# Mutating an antibody Fv against a NO VEIN domain protein

The target is Protein NO VEIN C-terminal domain-containing protein, from Actinomycetes.

Target sequence: MPEIVSNRAVEQAAIEYVIAREREEGRLARDTRGTGAAADVDSPPRTIEVKAYGRSARGTDLWLEVRQIEEARRNPDFYIYVVENVRQGSPELFTLKVLGGQRLVHLIQRAKEQRYYTVPWPVADYDAG

Starting Fv, numbered sequentially along each chain: VH: QVQLVQSGAEVKKPGASVKVSCKASGYTFTSYTMHWVRQAPGQGLEWMGYILPLNGGAKYHQNFKDRVTMTRDTSISTAYMELSRLRSDDTAVYYCARSLHPLADHDAMGYWGQGTTVTVSS VL: DIVMSQSPSSLSASVGDRVTITCKSSQSLHLFEQGKNMLAWYQQKPGKSPKLLIYWADTLQSGVPDRFSGSGSGTDFTLTISSLQPEDFATYYCQQSKVGYTFGQGTKLEIK

Folding the sequences together gives this model.
Amino acid sequence: MPEIVSNRAVEQAAIEYVIAREREEGRLARDTRGTGAAADVDSPPRTIEVKAYGRSARGTDLWLEVRQIEEARRNPDFYIYVVENVRQGSPELFTLKVLGGQRLVHLIQRAKEQRYYTVPWPVADYDAG
Amino acid sequence: QVQLVQSGAEVKKPGASVKVSCKASGYTFTSYTMHWVRQAPGQGLEWMGYILPLNGGAKYHQNFKDRVTMTRDTSISTAYMELSRLRSDDTAVYYCARSLHPLADHDAMGYWGQGTTVTVSS
Amino acid sequence: DIVMSQSPSSLSASVGDRVTITCKSSQSLHLFEQGKNMLAWYQQKPGKSPKLLIYWADTLQSGVPDRFSGSGSGTDFTLTISSLQPEDFATYYCQQSKVGYTFGQGTKLEIK
């Protein structure tokens, strides 16, 4: 059974944490979700995709959109920030892994493309079967 | 042993271009950042940019981004820096420099080429 | 852009002296993901390429004599030569690598 609070709440908490951390590092970070960008946070010079986990990400695959893979290959300032333990609720308990630069480029060389479709299932069709 | 051997001295007129080569040996060429740094006579060191030989990605200092191109040929372990629209104040020694640690960003420059003197005069 | 300021611009010293050179950055050089200060020190003799002495502010590069040491954090950094030798007369540069790469203007160390 899922023990996770809403995915939106986990994502929001992680974004806020990342922005605060970037500001402590002296970068002017802002939330860029919903702008069509490949990244969640703009923190010049960095563009940052945030991956939020209620618990640990250790031992799991990273899931990136095709645009994010392309950005990682082309932009040396593209980063993936993995925020863990977000379900704990207190930012003092969050942990952060920073992936970027040459290590990210090297890591994504092993990326495997996955494809899937969404299929609408109207109530009328559901009820008929 | 790590070696970076640069191409020979160049004399150019204003408006021309120069392409300096840096041949690397003694290490895995694609695992380390290659920087370019210049030094005008009697002046300090000025970072121009870097190239990542693994994928050819490059980052340039804003002062050079419109005039510099950094490339590499991994088959001969060689990095190149080309500076166009030369001016007399581009007269300098140009160095290639390798990062200290493999796959490291934000790294120090652990190994340096011998330098290439480029003189731009009318 | 991070501005790097060295002081003094030049100094004269005698063999055996303890010498300190300072480097100040316009913003903190501490990089969270590496847990280090992105500050290096280089030595350059006339007509020669720079030579790395210290990285991560306080880590001595292999083959560099232990009379050289680095200290500091955040925005303020120091290179110390504990007992100056004849071969140490050179120009010294600090360099930040947190945001791009910027060298200090250099400190020329001359024989007194």

All structures and binding outcomes here are computed predictions, not measurements.

## Heavy-chain T33S + D105P + H106N

Heavy-chain Thr33 and Asp105 hydrogen-bond to target Gln102, while heavy-chain His106 grazes target Arg46 and Tyr79. If these mutations are introduced, predicted binding falls below that of the starting baseline. No reliable pose emerges, so the cause is unclear.

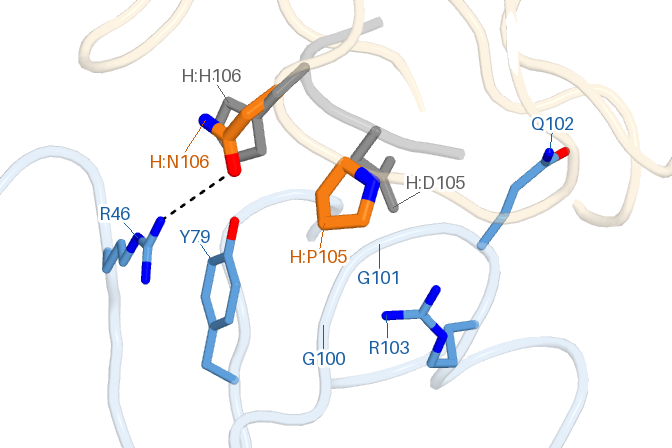
Heavy-chain D105P + H106N near target Arg46, Tyr79 and Gln102, with old side chains gray, new ones orange and target residues blue. Dashes in these pictures mark polar contacts in a single prediction; the text follows the consensus of the predictions, so the two can differ.

## Heavy-chain Y50N + D105L + light-chain E33I

Heavy-chain Tyr50 brushes target Pro76, heavy-chain Asp105 meets target Gly101 and Gln102, and light-chain Glu33 salt-bridges target Arg46. With these mutations in place, the modelled binder appears to underperform the baseline. Its placement is uncertain, but removing both carboxylates may sacrifice polar contacts.

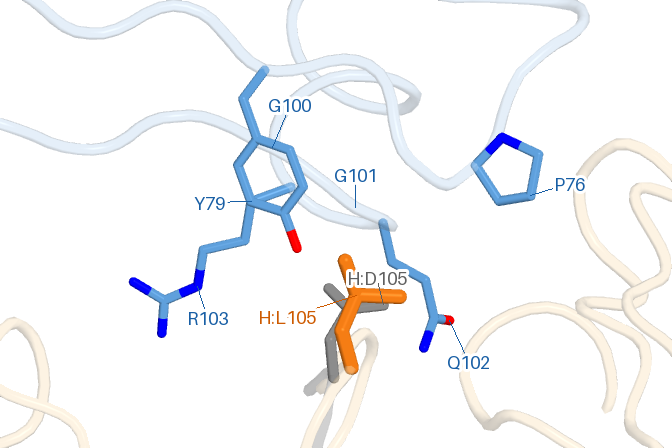
Heavy-chain D105L, laid onto the baseline pose, near target Tyr79, Gly101 and Gln102.

## Heavy-chain L103W + light-chain H30K + F32I

Heavy-chain Leu103 rests against target Gln102 and His106. Light-chain His30 skims target Glu25, and light-chain Phe32 covers target Arg21, Glu25, Leu96 and Val98. The predicted outcome is a loss of engagement, with no dependable pose. Tryptophan may be too bulky, or isoleucine a poor substitute for a flat ring.

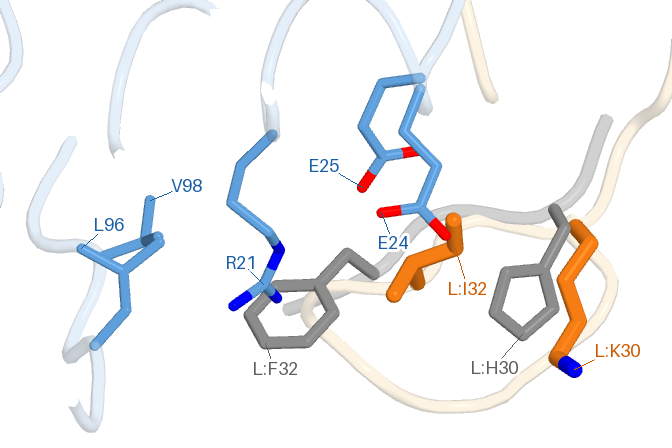
Light-chain F32I + H30K near target Arg21, Glu25, Leu96 and Val98.

## Heavy-chain K59H + L103T

Heavy-chain Lys59 salt-bridges target Asp77, and heavy-chain Leu103 contacts target Gln102 and His106. This mutant likely ranks below the baseline in predicted binding. Its pose is unresolved, but mostly neutral histidine could forfeit the charge pair, and threonine offers less nonpolar surface.

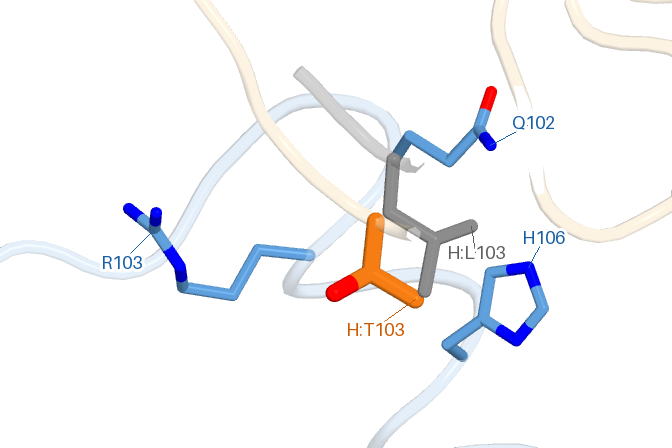
Heavy-chain L103T beside target Gln102, Arg103 and His106.

## Heavy-chain D105K

Heavy-chain Asp105 lies against target Gly101 and hydrogen-bonds to the backbone of target Gln102. With D105K present, the binder's hold is expected to loosen. No trustworthy pose results. Lysine's side chain cannot accept a hydrogen bond, a limitation shared by the earlier proline and leucine, which may explain the loss.

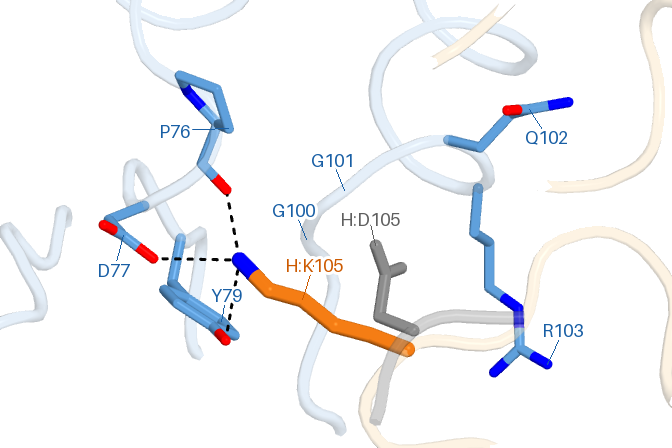
Heavy-chain D105K near target Tyr79, Gly101, Gln102 and Arg103.

## Heavy-chain L52N

Heavy-chain Leu52 leans on target Gln102. Compared with the baseline, the mutant shows a loss of predicted affinity. Its contacts cannot be assigned, though polar asparagine plausibly packs less well than leucine.

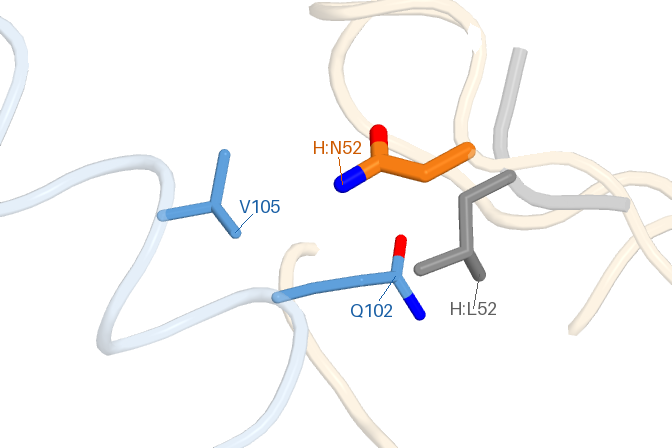
Heavy-chain L52N beside target Gln102 and Val105.

## Heavy-chain A58V + light-chain E33G

Heavy-chain Ala58 grazes target Pro76, while light-chain Glu33 engages target Arg46 and Val98. If both are mutated, the computed verdict is impaired binding. The pose is uncertain, but glycine cannot keep the salt bridge to target Arg46, which may contribute.

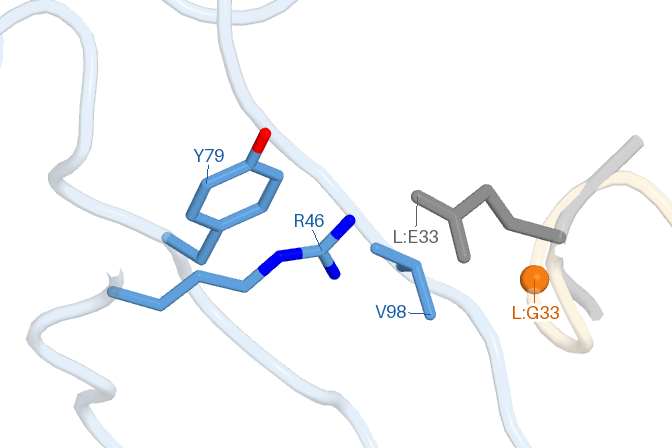
Light-chain E33G near target Arg46, Tyr79 and Val98.

## Heavy-chain K59N + H106E + light-chain L31G

Heavy-chain Lys59 pairs with target Asp77; heavy-chain His106 and light-chain Leu31 both brush target Arg46. With these mutations, the modelled binder appears weaker than the baseline and has no convincing pose. Losing lysine's charge is again one possible cause.

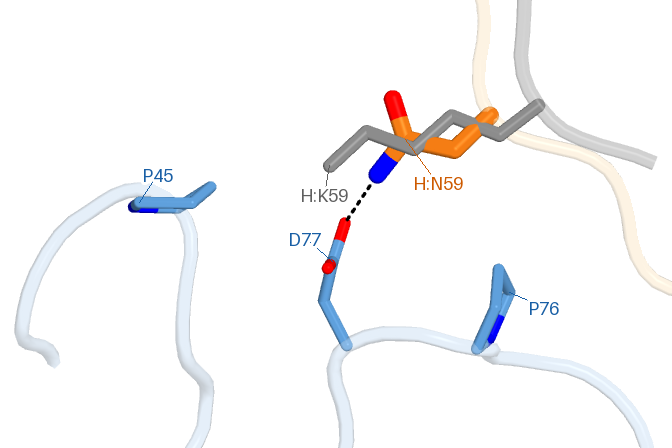
Heavy-chain K59N near target Pro45, Pro76 and Asp77.

## Heavy-chain Y32T + L103F + light-chain F32K

Heavy-chain Tyr32 just reaches target Gln102, against which heavy-chain Leu103 rests. Light-chain Phe32 covers the patch around target Leu96. The predicted result is reduced engagement, so the starting design remains the baseline. No clear pose explains this, though lysine may suit that partly nonpolar patch poorly.

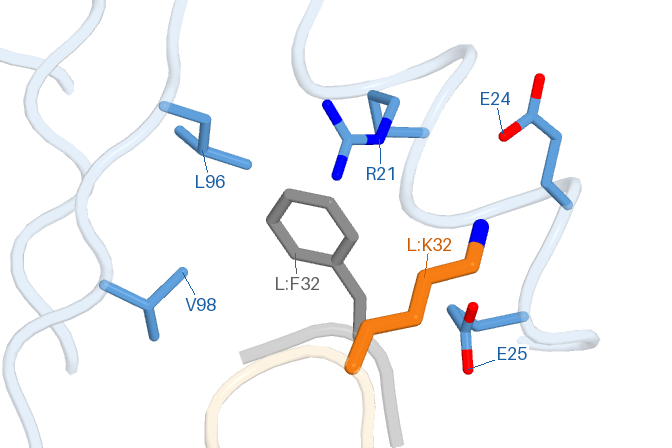
Light-chain F32K near target Arg21, Glu25, Leu96 and Val98.

## Heavy-chain P53T

Heavy-chain Pro53, in CDR-H2, makes no consistent target contact. With P53T, the binder ranks far above the baseline in predicted binding and replaces it.

Heavy-chain Thr53 hydrogen-bonds to target Gln102 through both backbone and side chain. Bonds to that glutamine also appear from the backbones of heavy-chain Thr30 and Tyr32, while those from heavy-chain Thr33 and Ala104 disappear. Proline lacks a backbone NH and restricts loop shape, so replacing it probably helps the loops gather around the glutamine's amide.

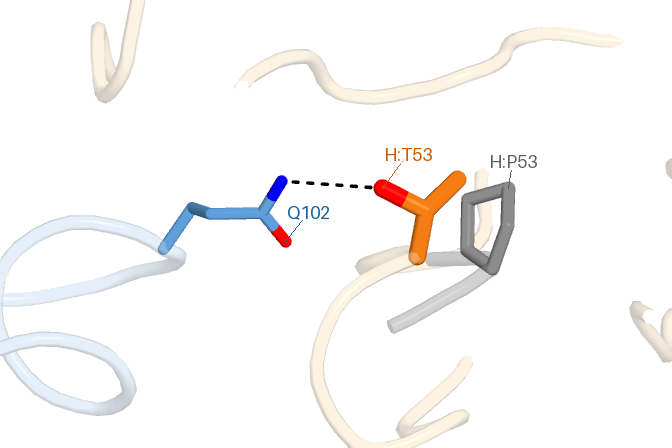
Heavy-chain P53T beside target Gln102.

## Heavy-chain P102E + light-chain V99N

Heavy-chain Pro102, in CDR-H3, grazes target Arg103; light-chain Val99, in CDR-L3, has no lasting contact. Provided both mutations are present, the hold is predicted to tighten, and both join the baseline.

Heavy-chain Glu102 only brushes target Arg103, as light-chain Asn99 does target Pro45. Attraction between glutamate and arginine might help, but such faint contacts do not explain the gain.

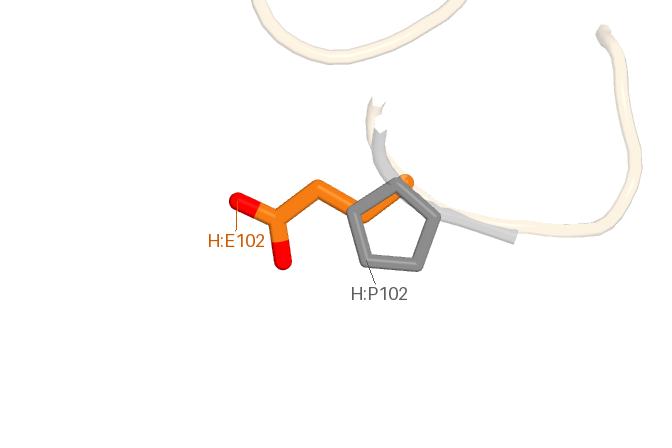
Heavy-chain P102E, with no target residue close enough to draw.

## Heavy-chain T33N + Y50L + L52H

Heavy-chain Thr33 now skims target Gln102, heavy-chain Tyr50 skims target Pro76 and Asp77, and heavy-chain Leu52 sits against target Pro76, Gly101 and Gln102. Relative to the baseline, this mutant shows a large loss of predicted affinity.

Heavy-chain Asn33 bonds to target Gln102, heavy-chain Leu50 loses contact, and heavy-chain His52 keeps leucine's partners. Hydrogen bonds from heavy-chain Thr53 to target Gln102 and from heavy-chain Asp105 to target Tyr79 vanish, suggesting a disturbed polar network.

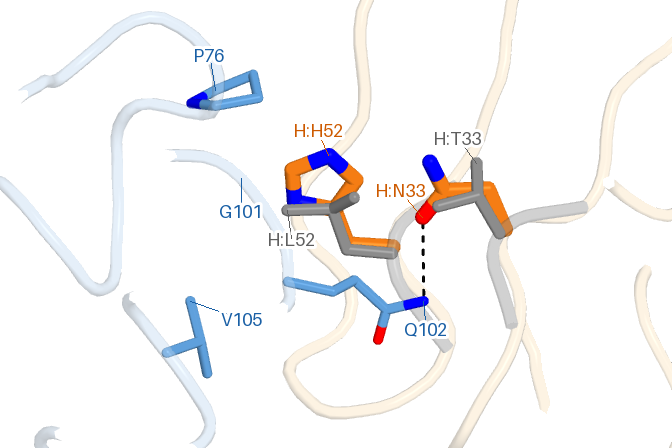
Heavy-chain L52H + T33N near target Pro76, Gly101, Gln102 and Val105.

## Heavy-chain L52N on the updated baseline

Heavy-chain Leu52 still spans target Pro76, Gly101 and Gln102. If asparagine is introduced, predicted binding is again impaired. Of those partners, only the glutamine remains. It gains a bond from heavy-chain Thr33 but loses backbone bonds from heavy-chain Tyr32, Thr53 and Leu54, so leucine's packing probably helps position these loops.

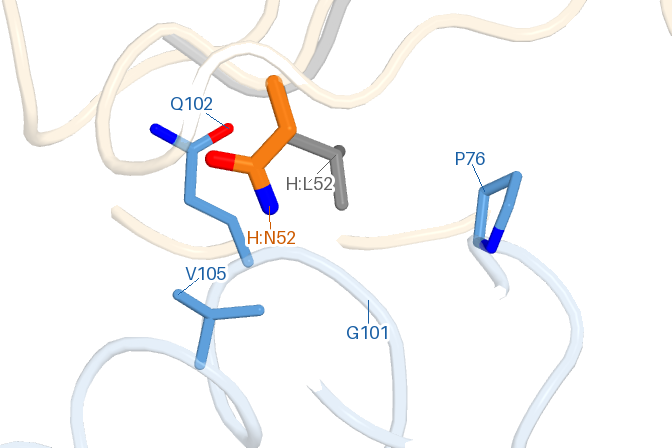
Heavy-chain L52N near target Pro76, Gly101, Gln102 and Val105.

## Heavy-chain L52Y

Tyrosine replaces the same leucine against target Pro76, Gly101 and Gln102. With L52Y in place, the modelled binder appears to trail the baseline. The ring additionally reaches target Val105, but heavy-chain Thr53 and Asp105 lose hydrogen bonds to target Gln102 and Tyr79, respectively. The extra packing apparently fails to compensate.

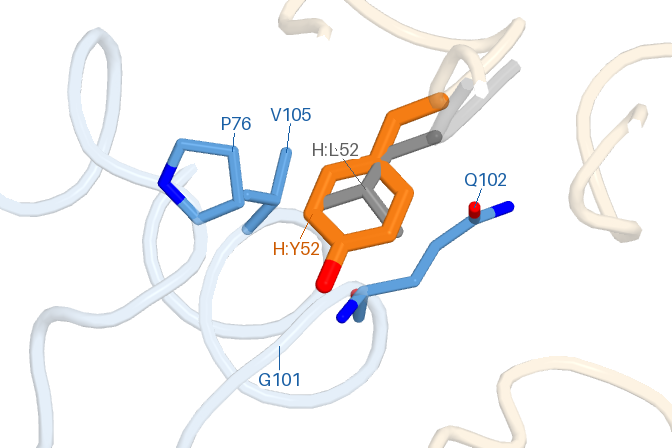
Heavy-chain L52Y near target Pro76, Gly101, Gln102 and Val105.

## Heavy-chain L52F + G57A + light-chain G35N

Heavy-chain Leu52 has those same partners, heavy-chain Gly57 grazes target Pro76, and light-chain Gly35 makes no persistent contact. The predicted outcome is improved engagement, and all three mutations are kept.

Heavy-chain Phe52 adds target Val105, and heavy-chain Ala57 settles against target Pro76. Light-chain Asn35 stays unengaged, while heavy-chain Thr30 loses its bond to target Gln102. A ring without tyrosine's hydroxyl may suit this largely nonpolar spot, but no mutant isolates its contribution.

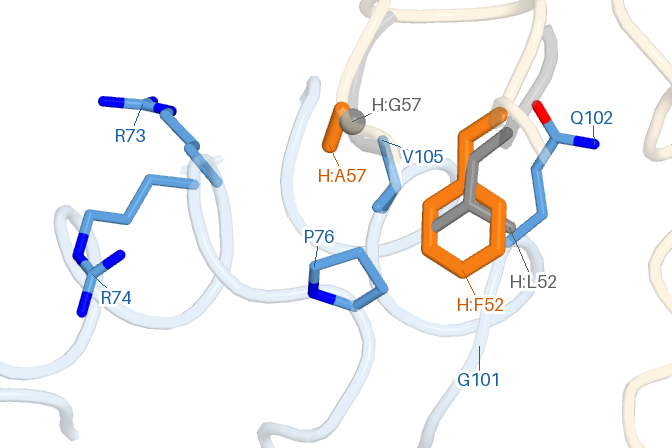
Heavy-chain L52F + G57A near target Pro76, Gly101, Gln102 and Val105.

## What this target wants from a binder

The best design carries heavy-chain L52F + P53T + G57A + P102E and light-chain G35N + V99N. It has a confident pose and ranks far above the start in predicted binding.

Its sequence: VH: QVQLVQSGAEVKKPGASVKVSCKASGYTFTSYTMHWVRQAPGQGLEWMGYIFTLNGAAKYHQNFKDRVTMTRDTSISTAYMELSRLRSDDTAVYYCARSLHELADHDAMGYWGQGTTVTVSS VL: DIVMSQSPSSLSASVGDRVTITCKSSQSLHLFEQNKNMLAWYQQKPGKSPKLLIYWADTLQSGVPDRFSGSGSGTDFTLTISSLQPEDFATYYCQQSKNGYTFGQGTKLEIK

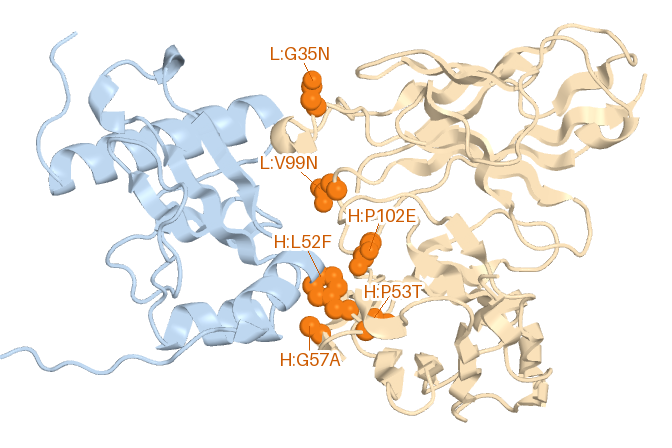
The whole complex, with the target pale blue, the binder pale orange and side chains differing from the start as orange spheres.

Above all, the predictions favor surrounding target Gln102 with backbone hydrogen bonds from heavy-chain positions 32, 53 and 54, with threonine rather than proline at 53. Beside these, they favor nonpolar packing: leucine at heavy-chain 52, or phenylalanine with its accompanying mutations, and leucine at heavy-chain 103.

They also favor keeping heavy-chain Asp105 as a hydrogen-bond acceptor. Evidence from combined mutations, which is less decisive, supports heavy-chain Lys59 opposite target Asp77, light-chain Glu33 opposite target Arg46, and aromatic light-chain Phe32 against target Leu96. The changes to avoid, by these predictions, are polar groups at heavy-chain 52, removal of those charged partners, and added bulk that costs neighboring hydrogen bonds.